# Shaping a nanobody against General stress protein 18

The target, General stress protein 18: MAVENSKVLIIVNNWGIEETELARPLRDLKAAGAKVTLAATTLDPCETVQHDRYEGETLTPDARLSDVQAADYDLLVVPGGTCNVDRIRVNEDAITLAQEFAHEGKPIAAICHGAWLLVNAGLVAGKTAAPCRYIAADIENAGGHYVDEQLHVDDANGFKLITSRKPADLDYFVDAIKDALK

The starting nanobody, numbered sequentially along its chain: EVQLVESGGGVVQPGGSLRLSCAASGFTVSSAFMYWYRQAAGIERELIASISPSGVIKYVDSVKGRFTISRDNSENTMYLQMNSLRAEDTGLYYCTARVYYYSGGYYEAYDYWGQGTLVTVSS

The two are predicted to dock like this:
Amino acid sequence: MAVENSKVLIIVNNWGIEETELARPLRDLKAAGAKVTLAATTLDPCETVQHDRYEGETLTPDARLSDVQAADYDLLVVPGGTCNVDRIRVNEDAITLAQEFAHEGKPIAAICHGAWLLVNAGLVAGKTAAPCRYIAADIENAGGHYVDEQLHVDDANGFKLITSRKPADLDYFVDAIKDALK
Amino acid sequence: EVQLVESGGGVVQPGGSLRLSCAASGFTVSSAFMYWYRQAAGIERELIASISPSGVIKYVDSVKGRFTISRDNSENTMYLQMNSLRAEDTGLYYCTARVYYYSGGYYEAYDYWGQGTLVTVSS
């Protein structure tokens, strides 16, 4: 599959999203020719933040989380932002999407706190991941293995998990997403 | 306690049909990720078909168009209808499930396996 034939789903809450962790995958993958859908908890604007503190740009979602299905997409992206992921990791639609992607053997890419969703969804046991260090204990307690790397690609348990730690790692993160779509 | 009990295996001629059943207890088949695996002699287990809670079905290429996975929620049973059987379909067929249990604010995944049912395709 070429990137330009790919359908990418990005899932977020409507606030607290780390700006570049949403904007870079969204824009870079669209520029590479992928069809990118931004799904949020509601159709309200997606309010981003910079470093969890400062106001970032606002983006318009394409769909509600409840209105998308994993079967329609090739890859799932979970951006970080502490408050964003703290809300989405208990959202049953987001949990179900993550579980369905894993079941179908489709890649999941999560940056920074984004992997917290996978902890709640029961998807990290037996896998190695490189999320932000602030959830390292959560990864280990859920049966995963934390590593401090700019990028980690894990193929255990039937699906590819792509993780990165923070905005400085975004070039590696987006490149790995493009590689997984090929 | 969770149990998966396969049945319906047997000896059949090439071109024939069999229907495998997987009766589940201890969880609801409609809420689990259900799978059929097969294992031929001297080969590792092969995932051949799956059905998700939302009804998404997948097959390996070698069985597409010949095998049909389904489930009957009132009987808490998953099925594999096998048509146009070939010698290479011979093997031990396993029913498996991945069940996500919610407890303490998060899900934990558990994998369960049946004992298998033997399918022999021979002329």
């Amino acid at each position: 599959m070429a990137v330009e034939n790919s359908k990418v789903l990005i899932i977020v809450n409507n606030w607290g999203i780390e700006e570049t962790e949403l904007a870079r995958p969204l824009r870079d993958l669209k520029a590479a020719g992928a069809k990118v859908t931004l799904a949020a908890t509601t159709l309200d604007p997606c309010e981003t933040v910079q470093h969890d503190r400062y106001e970032g740009e606002t983006l318009t979602p394409d769909a509600r989380l409840s209105d998308v299905q994993a079967a329609d997409y090739d890859l799932l992206v979970v951006p970080g932002g502490t408050c964003n992921v703290d809300r989405i990791r208990v959202n049953e639609d987001a949990i179900t999407l993550a579980q369905e992607f894993a079941h179908e053997g489709k890649p999941i890419a999560a940056i920074c706190h984004g992997a917290w969703l996978l902890v709640n969804a029961g998807l990290v046991a037996g896998k190695t991941a490189a999320p932000c260090r602030y959830i390292a204990a959560d990864i280990e307690n859920a049966g995963g293995h934390y590593v401090d790397e700019q990028l980690h690609v894990d193929d255990a348990n039937g699906f590819k998990l792509i993780t990165s730690r923070k905005p400085a790692d975004l070039d590696y993160f987006v490149d790995a997403i493009k590689d997984a779509l090929k | 306690e969770v149990q998966l009990v396969e049945s319906g295996g047997g000896v059949v001629q090439p071109g024939g049909s069999l229907r495998l059943s997987c009766a589940a207890s201890g969880f609801t088949v409609s809420s689990a990720f259900m799978y059929w695996y097969r294992q031929a002699a001297g080969i590792e287990r092969e995932l051949i078909a799956s059905i998700s809670p939302s009804g998404v079905i997948k097959y390996v290429d070698s069985v597409k168009g010949r095998f049909t996975i389904s489930r009957d929620n009132s009987e808490n049973t998953m099925y594999l209808q096998m048509n146009s059987l070939r010698a290479e379909d011979t093997g031990l067929y396993y029913c498996t499930a991945r069940v996500y249990y919610y407890s303490g604010g998060y899900y934990e995944a558990y994998d369960y396996w049946g004992q298998g049912t033997l399918v022999t395709v021979s002329s």

All structures and binding outcomes here are computed predictions, with no experimental measurements behind them.

## The CDR loops and target residues Glu92 to Glu104

The first variant carried S54V in CDR2, where binder Ser54 had donated a hydrogen bond to target Glu100. Its predicted affinity for the target decreased, and the starting design remained the parent sequence. The complex could not be modelled reliably, although valine's lack of a hydroxyl may have mattered in this background.

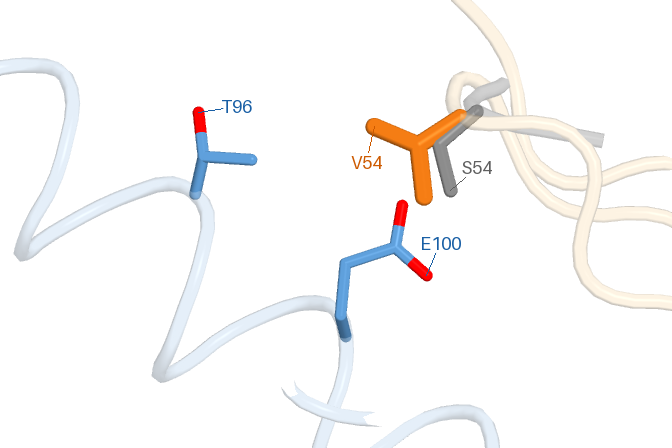
S54V near target Thr96 and Glu100, with the old side chain gray, the new one orange and target residues blue. These views use one predicted model apiece and draw its polar contacts as dashes; some don't hold up in repeat predictions, and the text doesn't count them.

F33R/Y107N replaced two aromatic binder residues. Phe33 in CDR1 lay against target Gln99, Glu100 and His103. Tyr107 in CDR3 touched target Ile95 and Ala121, hydrogen-bonded to Glu92 and paired backbones with Asn120. The mutations yielded a looser predicted binder and were dropped. No trustworthy structure emerged, and the cost could not be assigned to either ring.

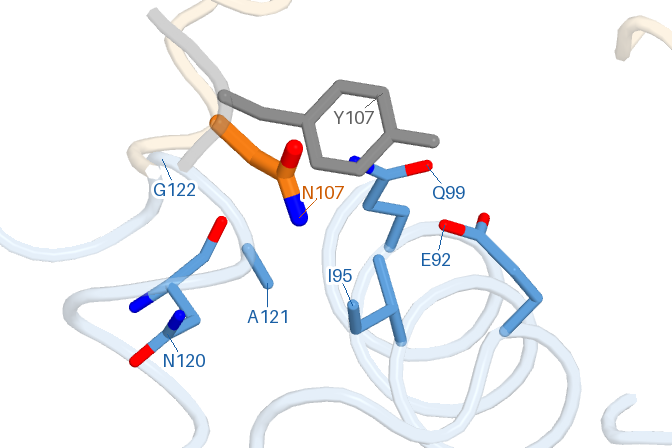
Y107N laid onto the parent's pose, near target Glu92, Ile95, Asn120 and Ala121.

R98V changed a CDR3 arginine that had no consistent contact with the target. Predicted binding was better than that of the parent sequence, and the mutation was carried forward. Val98 rested against target His103, while binder Tyr35 lost its packing against that residue. A compact nonpolar side chain probably suited the histidine ring better than a long, charged one.

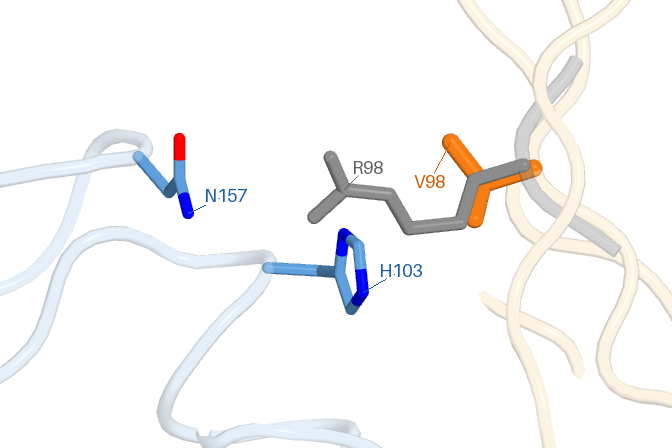
R98V with target His103 and Asn157.

S54V/V56S exchanged side chains within CDR2, where Ser54 hydrogen-bonded to target Glu100 and Val56 touched target Ala71 and Glu104. With both mutations present, the modelled hold on the target tightened, and this variant became the parent sequence. Val54 lay against target Glu100, and Ser56 hydrogen-bonded to target Glu104. That bond may have offset the one lost at position 54. However, S54V alone had been tried before R98V was present, so V56S could not take sole credit.

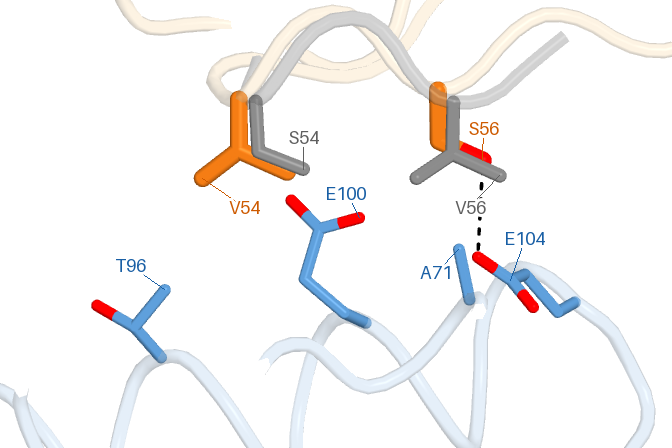
S54V/V56S with target Ala71, Thr96, Glu100 and Glu104.

F33R/Y102N replaced the binder ring that covered target Gln99, Glu100 and His103, along with a CDR3 tyrosine that had no stable partner. Predicted affinity decreased sharply, and the variant was discarded. Its placement on the target was uncertain. Loss of Phe33 was the likelier cause, given its contacts, but the pair did not isolate it.

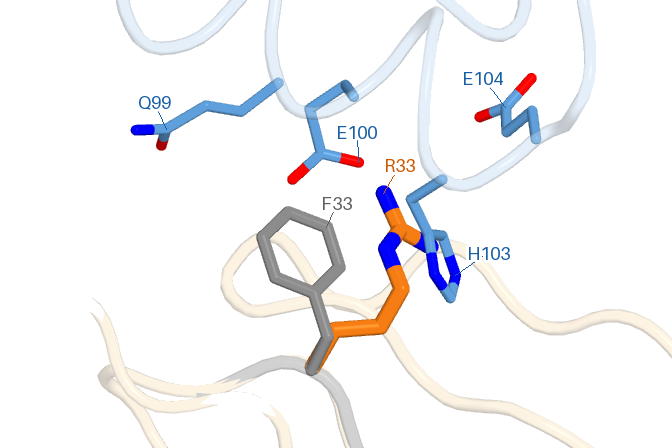
F33R laid onto the parent's pose, beside target Gln99, Glu100, His103 and Glu104.

## CDR2 and its neighbours around target Glu100

P53K replaced a CDR2 proline that only grazed target Glu100. It yielded a tighter predicted binder and joined the parent sequence. Lys53 lay along target Thr96, hydrogen-bonded to Gln99 and used its backbone to bond to Glu100. The backbone of binder Val54 also gained a bond to that glutamate, while binder Lys58 lost its packing against target Glu104. Proline has no backbone NH to donate, so the gain plausibly came from the main chain as well as the longer side chain.

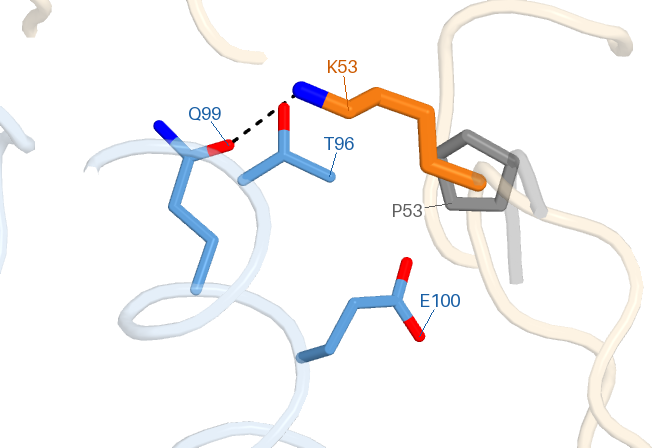
P53K with target Thr96, Gln99 and Glu100.

S56V restored valine in place of the binder serine that hydrogen-bonded to target Glu104. Computed binding was on par with that of the parent sequence, which kept Ser56. Val56 touched target Ala71, and binder Lys58 formed a salt bridge with target Glu104. One way of engaging the glutamate apparently substituted for another.

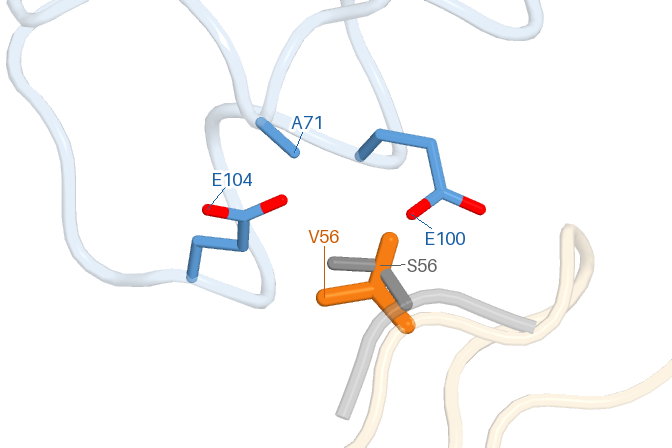
S56V with target Ala71, Glu100 and Glu104.

Y35I/S52A altered Tyr35 in CDR1, which hydrogen-bonded to target His103, and Ser52 in CDR2, which hydrogen-bonded to target Glu100. With this pair present, the predicted hold loosened greatly, and neither mutation was kept. Ile35 made no lasting contact, Ala52 merely brushed target Glu100, and binder Lys53 lost its backbone bond to that residue. Removing the hydroxyls probably disrupted a connected polar network, though their separate contributions were unresolved.

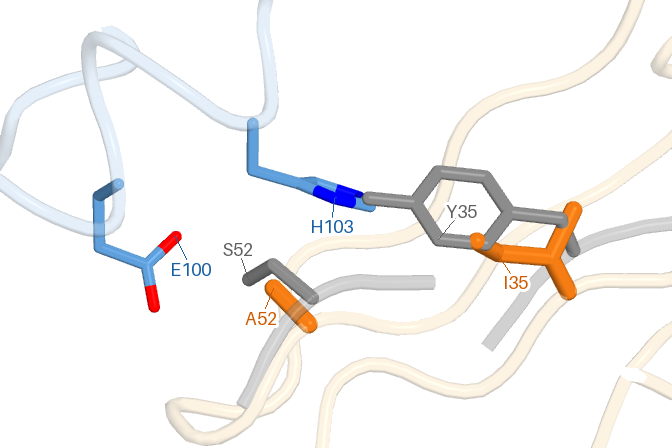
Y35I/S52A with target Glu100 and His103.

## Target His103 and the flanks of the interface

V98R/Y102R placed two arginines in CDR3, where Val98 touched target His103 and Tyr102 had no regular contact. Predicted affinity was maintained, and the parent sequence stayed unchanged. Arg98 found no steady partner, but Arg102 formed a salt bridge with target Glu92. Binder Tyr100 lost its contacts with target His103, while binder Tyr35 and Ser52 gained packing there. Since valine had earlier outperformed arginine at position 98, the salt bridge may have compensated for the reversion.

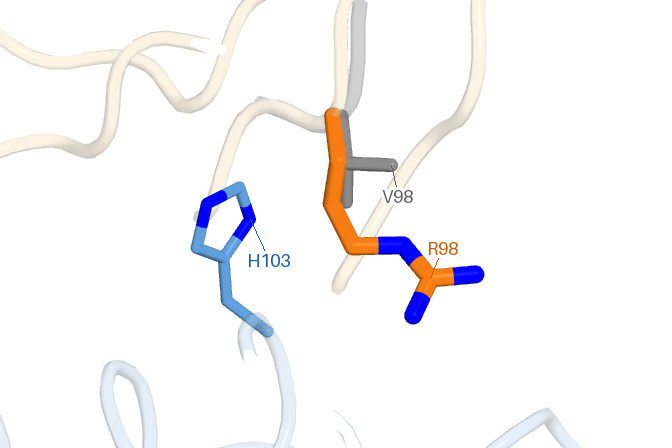
V98R beside target His103.

K58H changed a CDR2 lysine that by then only skimmed target Glu104. It yielded a binder predicted to be equivalent to the parent sequence and was not adopted. His58 settled against the glutamate, suggesting that a little extra packing at this edge was worth little.

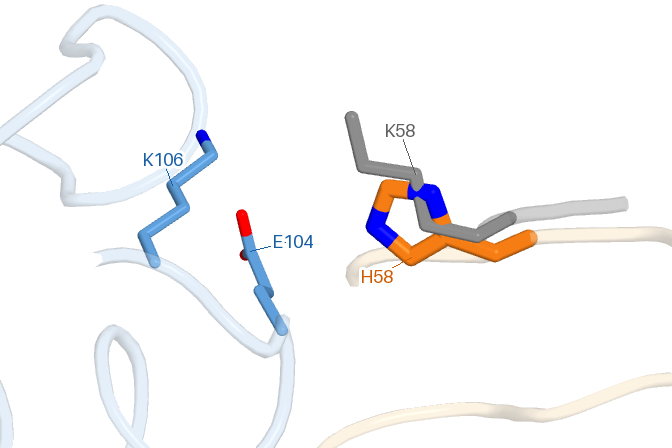
K58H with target Glu104 and Lys106.

Y100L replaced a CDR3 tyrosine that contacted target Gln99, His103, Gly122 and Leu123 and hydrogen-bonded to the histidine. Modelled binding was far worse than that of the parent sequence, so Tyr100 stayed. Leu100 reached only target Gln99, and binder Tyr35 lost its own hydrogen bond to target His103. Although hydrophobic, leucine lacks the reach, flat ring and hydroxyl that probably let tyrosine span the target's helix and the neighbouring loop.

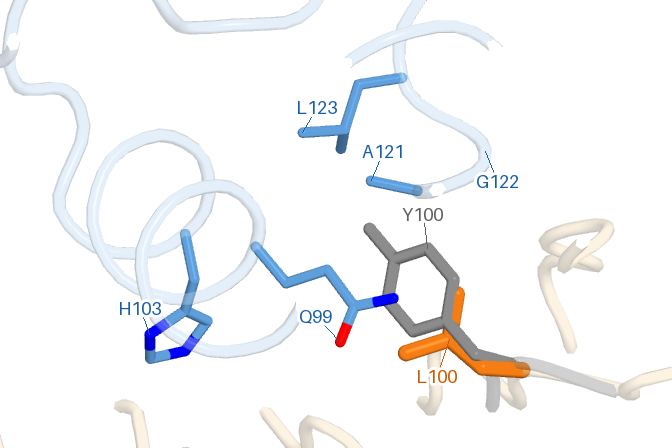
Y100L with target Gln99, His103, Gly122 and Leu123.

Y106H changed another CDR3 tyrosine, one that leaned on target Asn120. With histidine present, the computed hold on the target was about the same, and the parent sequence was retained. His106 touched the same asparagine. A smaller, more polar ring seemed sufficient for this modest contact.

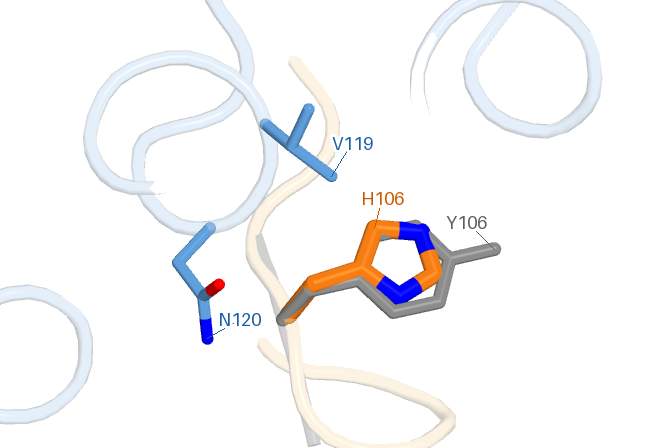
Y106H with target Val119 and Asn120.

## CDR1 and CDR2 along the target helix

F33Y/V54I enlarged two binder side chains. Phe33 covered target Gln99, Glu100 and His103, while Val54 touched target Glu100 and bonded to it through the backbone. The variant's predicted affinity decreased, and it was set aside. Tyr33 kept the ring contacts and added a hydrogen bond to target Glu100. Ile54 still touched that glutamate, but the backbone bonds from binder positions 53 and 54 disappeared. The added bulk of either mutation may have displaced them, at a cost the new bond did not repay.

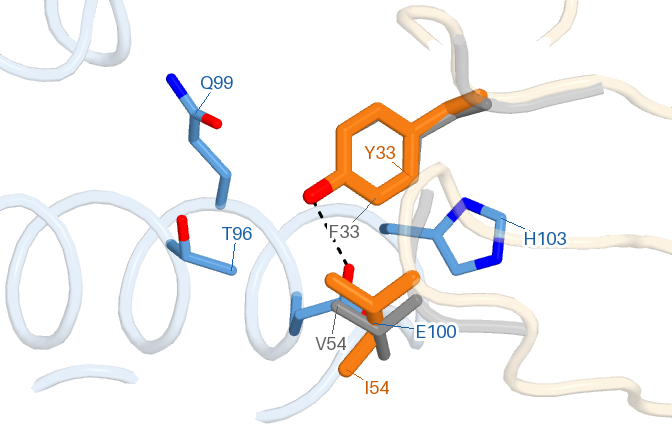
F33Y/V54I with target Thr96, Gln99, Glu100 and His103.

F33T, made alone, put a small polar residue in place of the binder ring lying over target Gln99, Glu100 and His103. It yielded a much looser predicted binder and was rejected. No dependable complex was available to inspect, but this variant isolated the importance of position 33. Threonine was probably too short to replace the ring's broad surface, a surface that both arginine variants had also lacked.

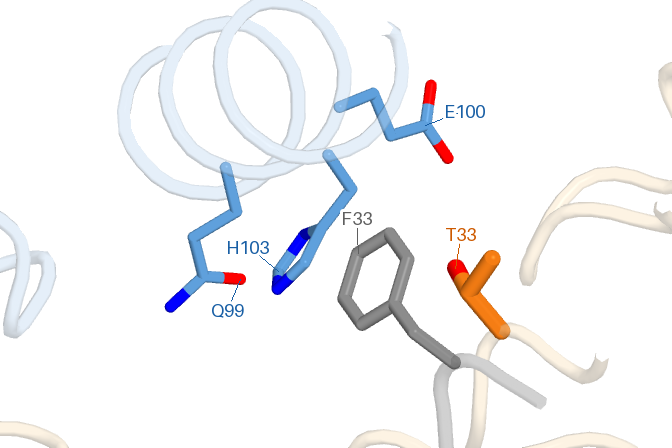
F33T with target Gln99, Glu100 and His103.

K53F/Y106K replaced binder Lys53, which engaged target Thr96, Gln99 and Glu100, and binder Tyr106, which rested on target Asn120. Predicted binding was far worse than that of the parent sequence, and the pair was dropped. The new contacts could not be established. Phenylalanine cannot supply lysine's side-chain hydrogen bonding, but removing the ring at binder position 106, where histidine had been tolerated, may also have contributed.

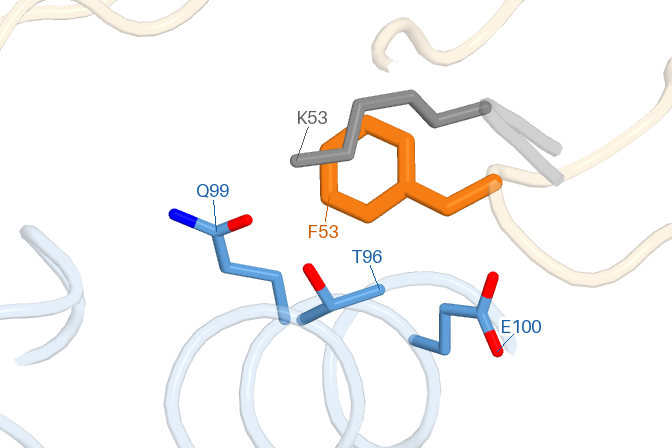
K53F with target Thr96, Gln99 and Glu100.

K58R lengthened the CDR2 side chain that made only glancing contact with target Glu104. With arginine present, the modelled hold stayed about level, and the parent sequence kept Lys58. Arg58 formed a salt bridge with target Glu104 but also approached the positive charge of target Lys106. Attraction and repulsion may have roughly cancelled.

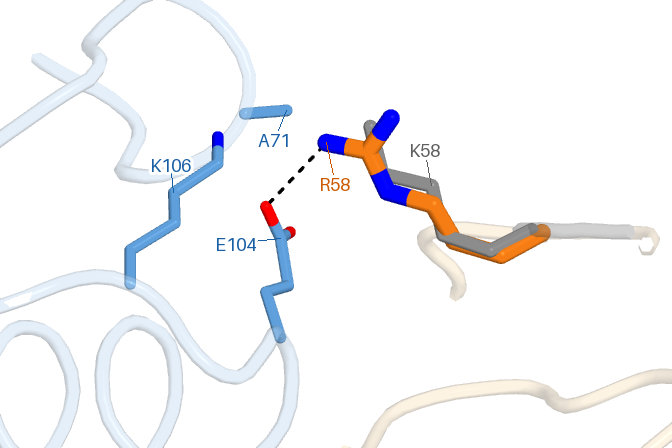
K58R with target Ala71, Glu104 and Lys106.

## The interface as a whole

The best design carried P53K/S54V/V56S/R98V. Its predicted binding was far better than that of the starting nanobody, and its interface was modelled with moderate confidence.

Its sequence: EVQLVESGGGVVQPGGSLRLSCAASGFTVSSAFMYWYRQAAGIERELIASISKVGSIKYVDSVKGRFTISRDNSENTMYLQMNSLRAEDTGLYYCTAVVYYYSGGYYEAYDYWGQGTLVTVSS

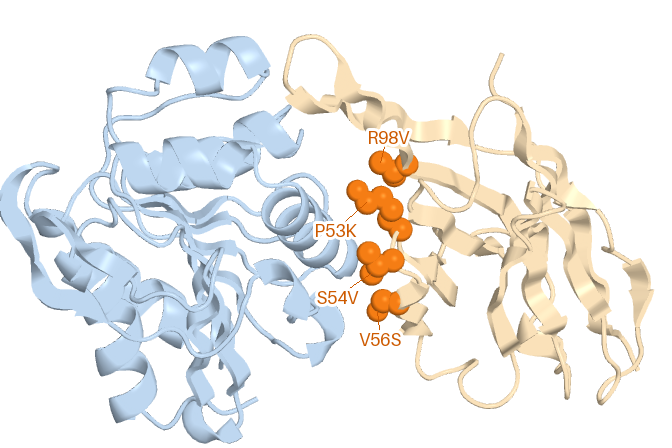
The whole final complex, with the target pale blue, the binder pale orange and side chains that differ from the start as orange spheres.

The predictions favored a binder built around target Gln99, Glu100 and His103. Binder Phe33 and Tyr100 supplied broad aromatic surfaces there, and replacing either with the smaller residue tried was very costly. A compact nonpolar residue at binder position 98 suited target His103. Binder Tyr35 and Ser52 offered hydroxyls to target His103 and Glu100, respectively, although they were tested only together.

In CDR2, the predictions preferred lysine to proline at position 53, with the backbone at positions 53 and 54 bonding to target Glu100, and favored Val54 and Ser56 as a pair. In CDR3, Gly105 and Tyr107 made backbone bonds to target Asn120, and Tyr107 also reached target Glu92, though neither position was tested alone. The edges were more permissive: binder position 56 accepted serine or valine, 58 accepted lysine, histidine or arginine, and 106 accepted tyrosine or histidine.

The predictions argued against removing the central rings, stripping both hydroxyls from binder positions 35 and 52, enlarging positions 33 and 54 together, or combining K53F with Y106K. They favored preserving the network around target Glu100 and His103 over adding a hydrogen bond that disturbed it, and variants with new peripheral salt bridges brought no net gain.